# Reading a nanobody interface on a DUF3168 protein

The target is a DUF3168 domain-containing protein from unclassified Gemmatimonadota, possibly one domain of it: MFTVWSRKDVSHFSGVLPTAVDSVWRIVPIAFQSLHFPGAPSVYPDERVYLTPYLKIEQRLYEGEPNSLYLNCGFTSVGEPAADVYRVTFAMIARLLPHSAGGTEVDIVVDGTAQNMVERQAPVRCTGTGKLETAVFQILQDSLRVHH

The starting binder is a nanobody: QVQLVESGGGSVQAGGSLRLSCVASGDISSLNVFGWFRQAPGKEREGVAALFLFLGRTYYADSVKGRFTVSLDNAKNTVYLQMNSLKPEDTALYYCAASLLQLIDEIREDLFHYWGQGTQVTVSA

Computed backbone of the complex, before any changes:
Amino acid sequence: MFTVWSRKDVSHFSGVLPTAVDSVWRIVPIAFQSLHFPGAPSVYPDERVYLTPYLKIEQRLYEGEPNSLYLNCGFTSVGEPAADVYRVTFAMIARLLPHSAGGTEVDIVVDGTAQNMVERQAPVRCTGTGKLETAVFQILQDSLRVHH
Amino acid sequence: QVQLVESGGGSVQAGGSLRLSCVASGDISSLNVFGWFRQAPGKEREGVAALFLFLGRTYYADSVKGRFTVSLDNAKNTVYLQMNSLKPEDTALYYCAASLLQLIDEIREDLFHYWGQGTQVTVSA
Repeated sequence: MFTVWSRKDVSHFSGVLPTAVDSVWRIVPIAFQSLHFPGAPSVYPDERVYLTPYLKIEQRLYEGEPNSLYLNCGFTSVGEPAADVYRVTFAMIARLLPHSAGGTEVDIVVDGTAQNMVERQAPVRCTGTGKLETAVFQILQDSLRVHH
Repeated sequence: QVQLVESGGGSVQAGGSLRLSCVASGDISSLNVFGWFRQAPGKEREGVAALFLFLGRTYYADSVKGRFTVSLDNAKNTVYLQMNSLKPEDTALYYCAASLLQLIDEIREDLFHYWGQGTQVTVSA
């Protein structure tokens, strides 16, 4: 059993879609691909979980945007967001649960670390700001919208 | 910070058993993954077994599946590696390692932040 969902010290996104679990399940990898996450997610069908590989961000997650928009890694000693200065490594886990009226609850956690590679300092934990989680959920929502 | 100290290494004949221990101390509440790695002479360090605490899963390298068992004693903050049916190719320096990352489901050396000093295991033919 995956125990990450019962932790109170994680940033935990939840949203509800009116669509059945099996239909949402099939498009989660498409949402990850649309956000340019490299690599295939690990698939845990019995737990209804997708887990991305840990991604090392060499410079920027997305061109033209600071990493700190998506990842909260705290601040350097001079007050800069650590996500914008340090080496960031992060992953995302998504779980699908049946919801009332044939819908689906989508739960997402983003987890990572940031580390100063120049000064070899101890790493700090990163959490999602909600922006990346919301982006995943919005893609699922848009993909499931009926276009007549 | 976190310290990891391994013990229980030694010499044993092929077919024998050993139990390695790794005692964690310091800010251990931040640790989410424990792993065992090994490095044989002249080889790269490789992952052997891991406890992915937040995923509630275990990992074993194919070469040790069915012979090795990893476990945790929360009361003692101790991770164990039970090694049965030992072979000469299991001879290596064994390291305990831990990670702050919560979502690890693979044993990649670069994802582990804290390391013990290693304990030697020698298996004679």

The site spans the target's N-terminal residues, strand residues such as Y44, L51, D111 and T113, and loops bearing Y54 and P123. The binder reaches it mainly through CDR2 and CDR3. Numbering is sequential along each chain, with no antibody scheme.

All structures and binding effects here are computed estimates, untested by experiment. Each variant mutates the running best, initially the starting binder, and is compared with it.

## CDR3 and the target's strands

Q: Is D to R at position 105 predicted to weaken or strengthen the association with the target?

A: To weaken it greatly. The binder's D105 hydrogen-bonds to the target's S42 and Y44. Arginine keeps the S42 bond but loses Y44, and backbone bonds elsewhere to the target's T3 and Y54 disappear. A long, positive side chain probably fits poorly where a short acid accepts hydrogen bonds from two hydroxyls.

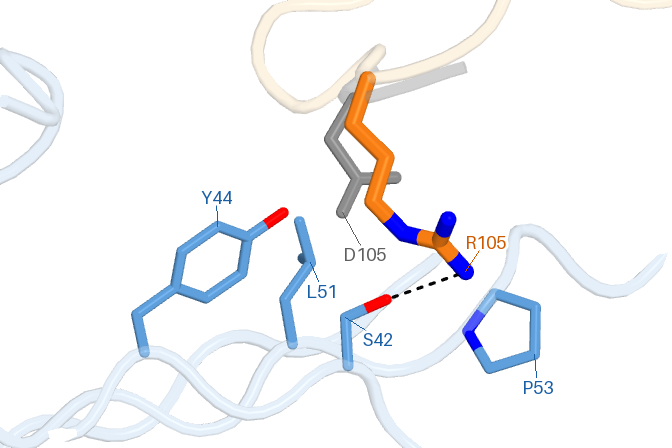
D to R at position 105, with the old side chain gray, the new one orange and target residues S42, Y44, L51 and P53 blue. Only one of the repeated predictions is pictured each time, with dashes for its possible hydrogen bonds; the discussion ignores those that don't recur across predictions.

Q: What is the expected affinity change for D to P at position 105, R to S at 108 and H to Y at 113?

A: A decrease. Proline loses the bonds to the target's S42 and Y44, and serine loses the bond to the target's Y54 backbone. Tyrosine adds a bond to the target's T113 and contact with Q115. The losses seem to outweigh that gain, though no single mutation can be blamed.

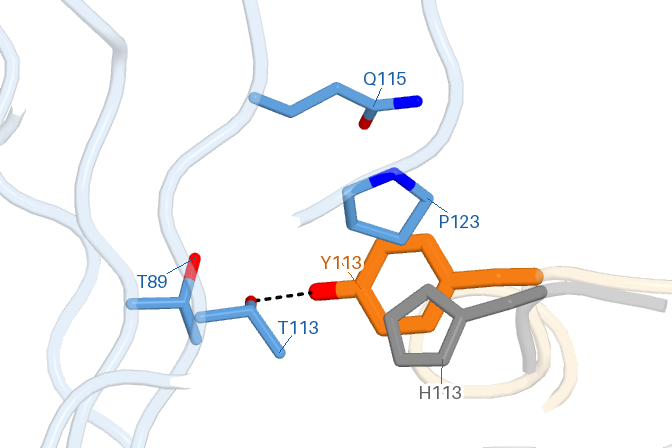
H to Y at position 113, with target residues T89, T113, Q115 and P123.

## CDR2 and the target's N-terminus

Q: In the model, how would N to G at position 32, F to V at 54 and H to Y at 113 change the interaction?

A: They would strengthen it, so this variant becomes the running best. The binder's N32 only grazes the target, and glycine makes no lasting contact. Valine keeps phenylalanine's contacts with the target's T3, V4 and R7 and adds a backbone bond to V4, perhaps because a smaller side chain lets the backbones pair more closely. Tyrosine again bonds to the target's T113 and reaches Q115. The three mutations share the credit.

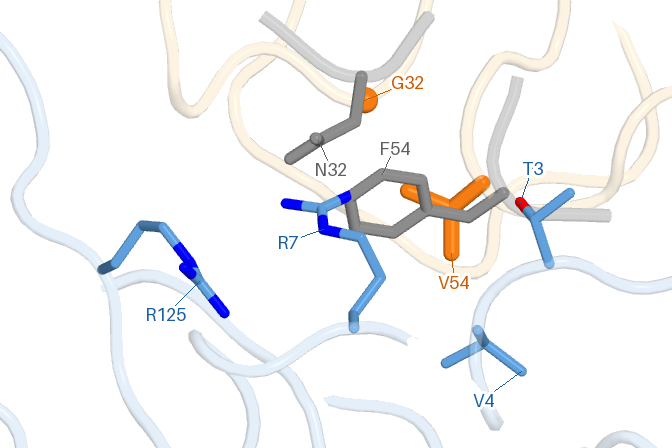
F to V at position 54 and N to G at 32, with target residues T3, V4, R7 and R125.

Q: After S to P at position 30, L to F at 55 and L to S at 103, how well is this binder predicted to bind?

A: Less well than before. The binder's L103 nestles among the target's V4, L51, Y54, A91, M92, I93 and D111. Small, polar serine keeps only the L51 packing and a backbone bond to Y54, plausibly underfilling this largely hydrophobic pocket. Phenylalanine leaves the target's F2 for E47 and V49, while position 30 stays peripheral. The binder's V54 also loses its bonds to the target's T3.

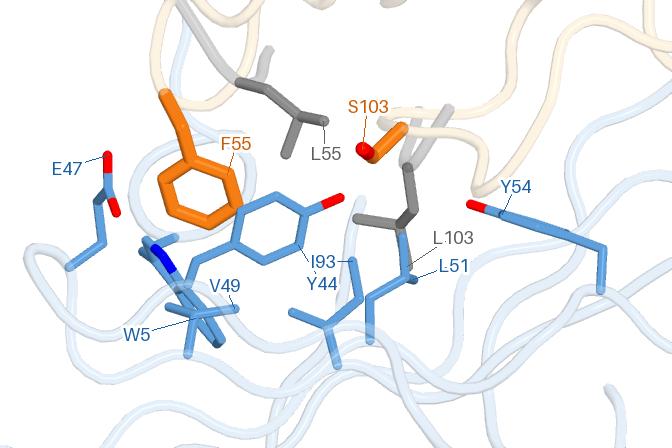
L to S at position 103 and L to F at 55, with target residues including E47, V49, L51, Y54 and I93.

## CDR3 and its surroundings

Q: Does predicted binding survive Y to F at position 113 intact?

A: Yes, essentially intact. Removing the hydroxyl costs the bond and packing with the target's T113, but the ring still rests on Q115 and P123. Ring packing appears to matter more than that bond. The running best keeps tyrosine.

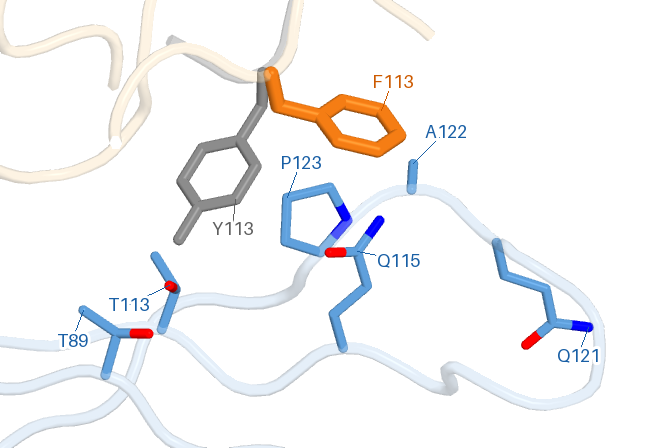
Y to F at position 113, with target residues including T113, Q115 and P123.

Q: Is I to V at position 107 predicted to weaken or strengthen the association?

A: Neither. Both side chains lack lasting target contacts, so removing one carbon probably matters little, although the binder's I104 slips off the target's Y54. The running best is unchanged.

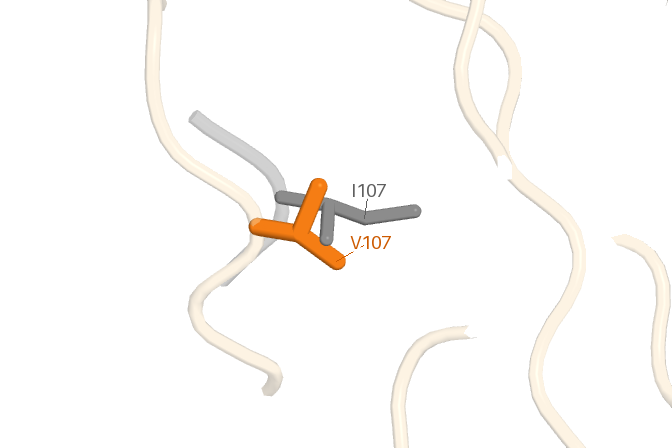
I to V at position 107, with no target residue close enough to draw.

Q: What is the expected affinity change for L to K at position 53, Q to A at 102 and I to L at 104?

A: None to speak of, and the running best stays. Lysine loses a backbone bond to the target's T3, while leucine touches the target's Y54 as isoleucine does. Alanine gives up the target's R7 and R125 but keeps both backbone bonds, to Y54 and D111. Position 102 may therefore contribute mostly through its backbone.

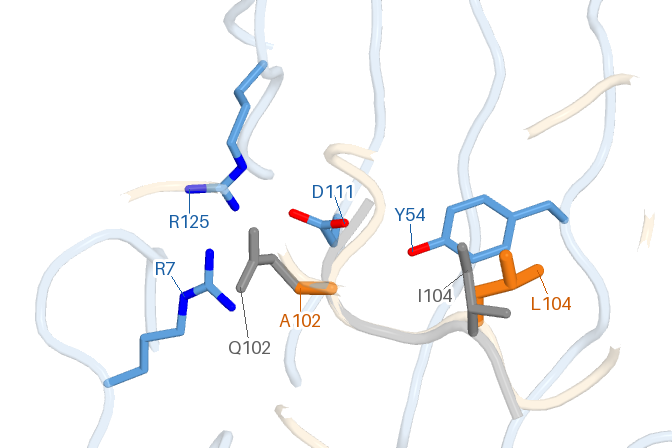
Q to A at position 102 and I to L at 104, with target residues R7, Y54, D111 and R125.

Q: In the model, how would V to S at position 33, I to V at 107 and F to Y at 112 change the interaction?

A: They would strengthen it, and all three carry forward. None of these positions holds a lasting target contact before or after. Elsewhere, the binder's Y114 gains the target's P123 and its I104 leaves the target's Y54, which hardly explains the result. Since the mutation at 107 is neutral alone, the gain probably involves 33 or 112, perhaps through loop shape.

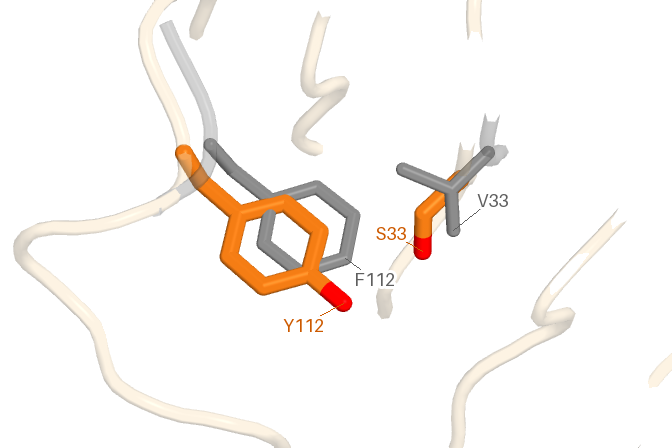
V to S at position 33 and F to Y at 112, with no target residue close enough to draw.

Q: After L to I at position 101, how well is this binder predicted to bind?

A: Far less well. Leucine lies against the target's Y54, G112 and T113, and isoleucine loses G112. The neighboring binder residue Q102 also loses its backbone bond to the target's Y54. These side chains are isomers, so shape is the likely cause: isoleucine branches closer to the backbone and may fail to reach the surface that glycine leaves open.

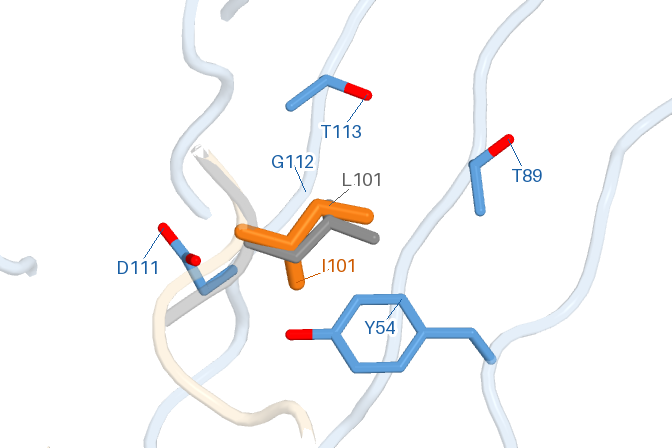
L to I at position 101, with target residues including Y54, G112 and T113.

## CDR2 and CDR3 across the site

Q: Does predicted binding survive L to Y at position 55, G to R at 56 and Y to F at 114 intact?

A: No, it weakens. Tyrosine keeps the target's F2 and adds L51, arginine loses glycine's faint contact with the target's M1, and phenylalanine retains the target's P123. The binder's Y113 loses the target's Q115. These modest changes give no clear explanation, though replacing glycine could strain CDR2.

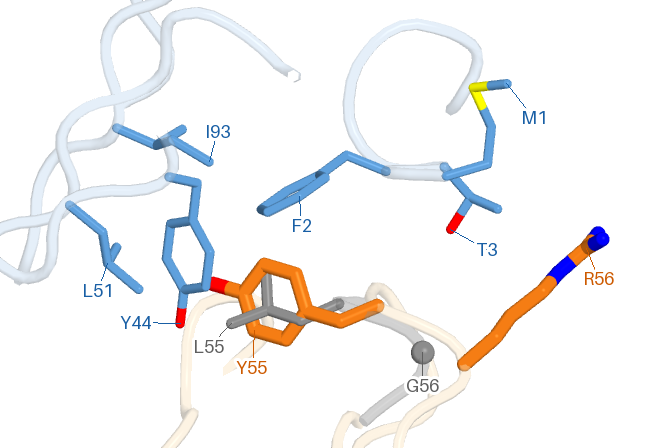
L to Y at position 55 and G to R at 56, with target residues including M1, F2 and L51.

Q: Is R to K at position 108 predicted to weaken or strengthen the association?

A: Neither. Lysine keeps the charge but loses arginine's bond to the target's Y54 backbone, and the binder's L111 also leaves that residue. Both contacts seem dispensable here. The running best retains arginine.

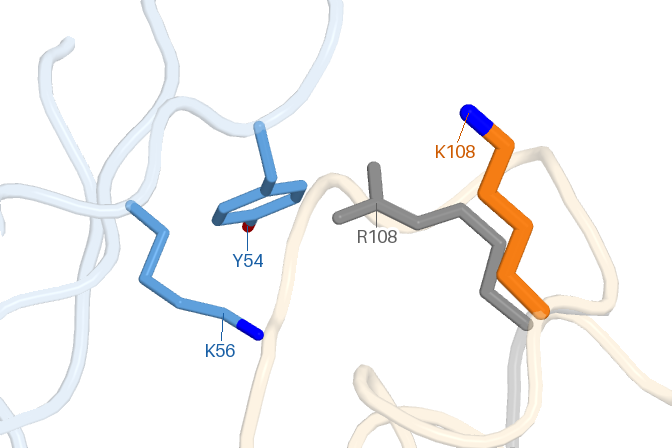
R to K at position 108, with target residues Y54 and K56.

Q: What is the expected affinity change for V to Y at position 54, L to R at 101 and L to I at 103?

A: A decrease, with a shift in the binder's placement. Tyrosine abandons the bonds to the target's T3 and lies against R7, V10 and I93. Arginine loses the target's G112 and T113. Isoleucine keeps the target's L51 and I93 and adds Y44, but loses the other pocket contacts and the backbone bond to Y54. Three anchors change together, so blame cannot be divided.

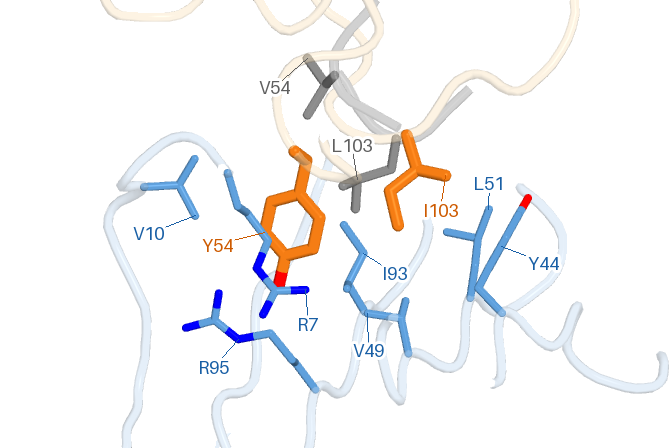
L to I at position 103 and V to Y at 54, with target residues including R7, V10, Y44, L51 and I93.

Q: In the model, how would F to S at position 52 change the interaction?

A: It would strengthen it, making this variant the running best. Neither residue has lasting target contact. However, the binder's Y59 gains a hydrogen bond to the target's Y44, its V54 reaches the target's R7, and its L100 reaches the target's V124, while contacts with the target's M92 and P123 are lost elsewhere. Removing a bulky ring may let the surrounding loops settle more favorably.

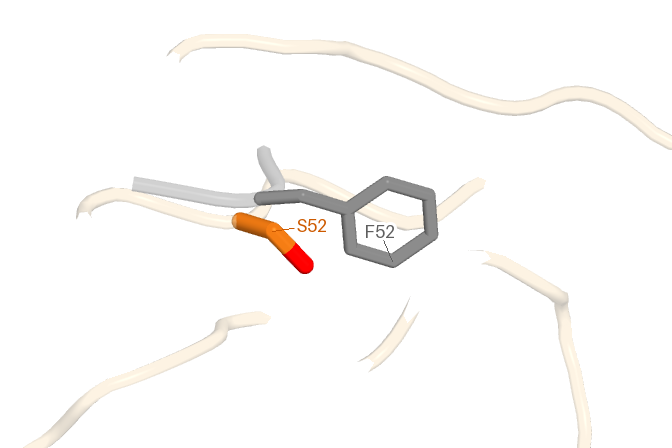
F to S at position 52, with no target residue close enough to draw.

Q: After L to V at position 53, L to R at 55 and L to K at 111, how well is this binder predicted to bind?

A: Far less well. Valine still skims the target's T3, arginine keeps F2 and adds a backbone bond to it, and lysine keeps the target's Y54. Other binder residues lose packing on the target's F2, Y54 and R125. The contacts do not explain so large a drop, but placing two charges against aromatic surfaces may be costly.

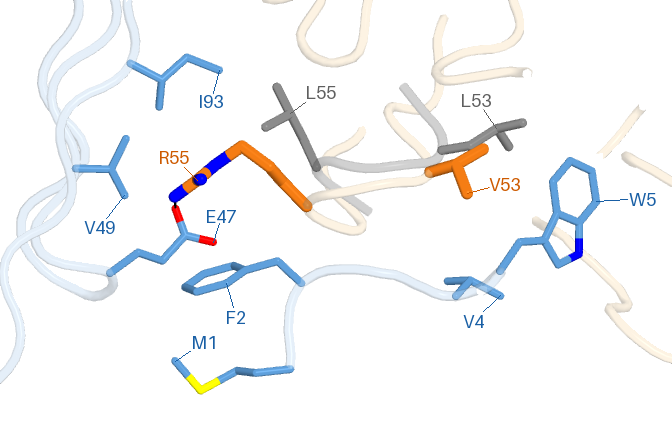
L to R at position 55 and L to V at 53, with target residues including M1, F2, V4 and W5.

Q: Does predicted binding survive V to D at position 54, R to E at 108 and Y to E at 113 intact?

A: No, it weakens greatly, and the binder shifts. Aspartate trades the target's T3, V4 and R7 for a salt bridge with R95. Glutamate at 108 swaps the bond to the target's Y54 for a salt bridge with K56, while glutamate at 113 keeps only the target's P123. The new charge pairs apparently cannot replace the lost backbone bonds and packing.

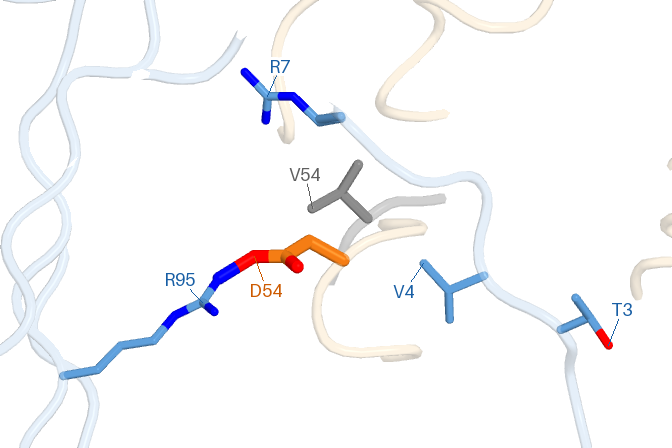
V to D at position 54, with target residues T3, V4, R7 and R95.

Q: Are V to Y at position 54, Q to H at 102 and Y to K at 113 predicted to weaken or strengthen the association?

A: To weaken it, again with a shifted binder. Tyrosine loses the bonds to the target's T3 and meets W5 instead. Histidine gains bonds to the target's D111 and R125 but loses the backbone bond to Y54. Lysine keeps the target's Q115 and P123 but loses Q121 and A122. Both variants with tyrosine at 54 lose the T3 pairing, though the starting phenylalanine holds it, so ring size alone is an unlikely explanation.

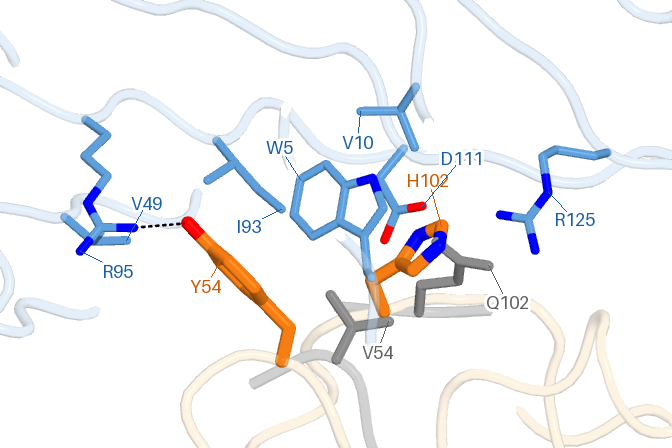
Q to H at position 102 and V to Y at 54, with target residues including W5, D111 and R125.

Q: What is the expected affinity change for L to F at position 55, Y to W at 59 and L to I at 101?

A: A large decrease. Phenylalanine extends from the target's F2 to Y44, L51 and I93, but tryptophan loses the bond to Y44, and isoleucine loses the target's G112 and T113. The mutation at 101 causes a large predicted drop alone, making it the leading suspect, although the others may contribute.

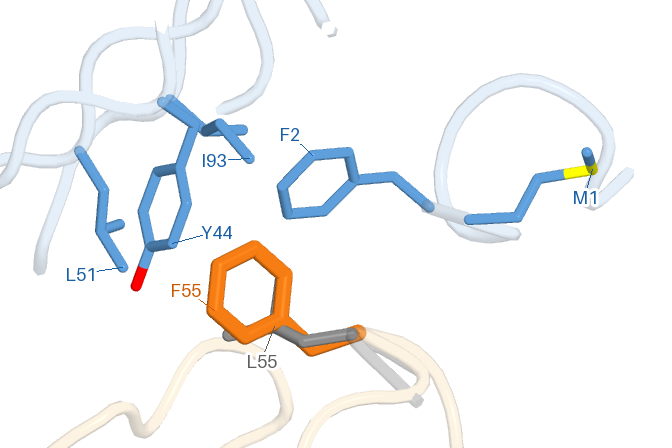
L to F at position 55, with target residues M1, F2, Y44, L51 and I93.

## What the target wants

The best design overall is the variant that introduces serine at position 52: QVQLVESGGGSVQAGGSLRLSCVASGDISSLGSFGWFRQAPGKEREGVAALSLVLGRTYYADSVKGRFTVSLDNAKNTVYLQMNSLKPEDTALYYCAASLLQLIDEVREDLYYYWGQGTQVTVSA

It carries N to G at position 32, V to S at 33, F to S at 52, F to V at 54, I to V at 107, F to Y at 112 and H to Y at 113. It is predicted to bind far better than the starting binder, with a confidently modeled interface.

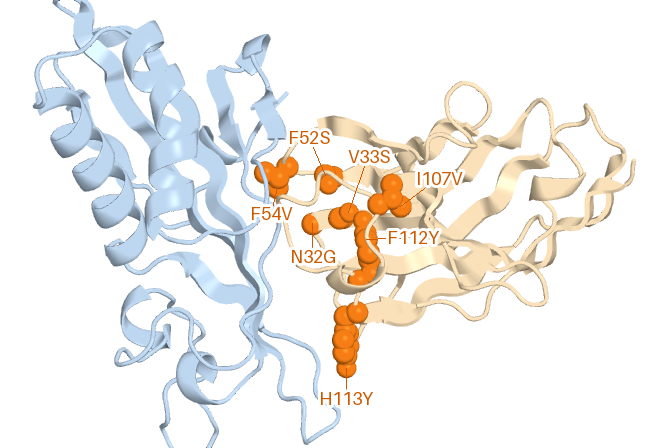
The whole final complex, with the target pale blue, the binder pale orange and side chains that differ from the start as orange spheres.

In CDR3, the predictions favor leucine at 101 against the target's Y54, G112 and T113, and a short acid at 105 bonding to the target's S42 and Y44. Single mutations support both. Combined mutations suggest keeping leucine at 103 in the pocket around the target's L51 and I93. An aromatic ring suits position 113, beside the target's Q115 and P123. Position 102 seems to need its backbone bonds more than its side chain, and 108 tolerates lysine.

In CDR2, the predictions favor a small serine at 52, away from direct contact. The best design also has valine at 54 pairing with the target's T3 backbone, leucine at 55 on the target's F2, arginine at 57 pairing with the target's E47, and tyrosine at 59 bonding to the target's Y44.

The predictions argue against isoleucine at 101 and arginine at 105. Less certainly, since these mutations come in groups, they discourage larger residues at 55, tyrosine or aspartate at 54, and trading hydrophobic packing for charge.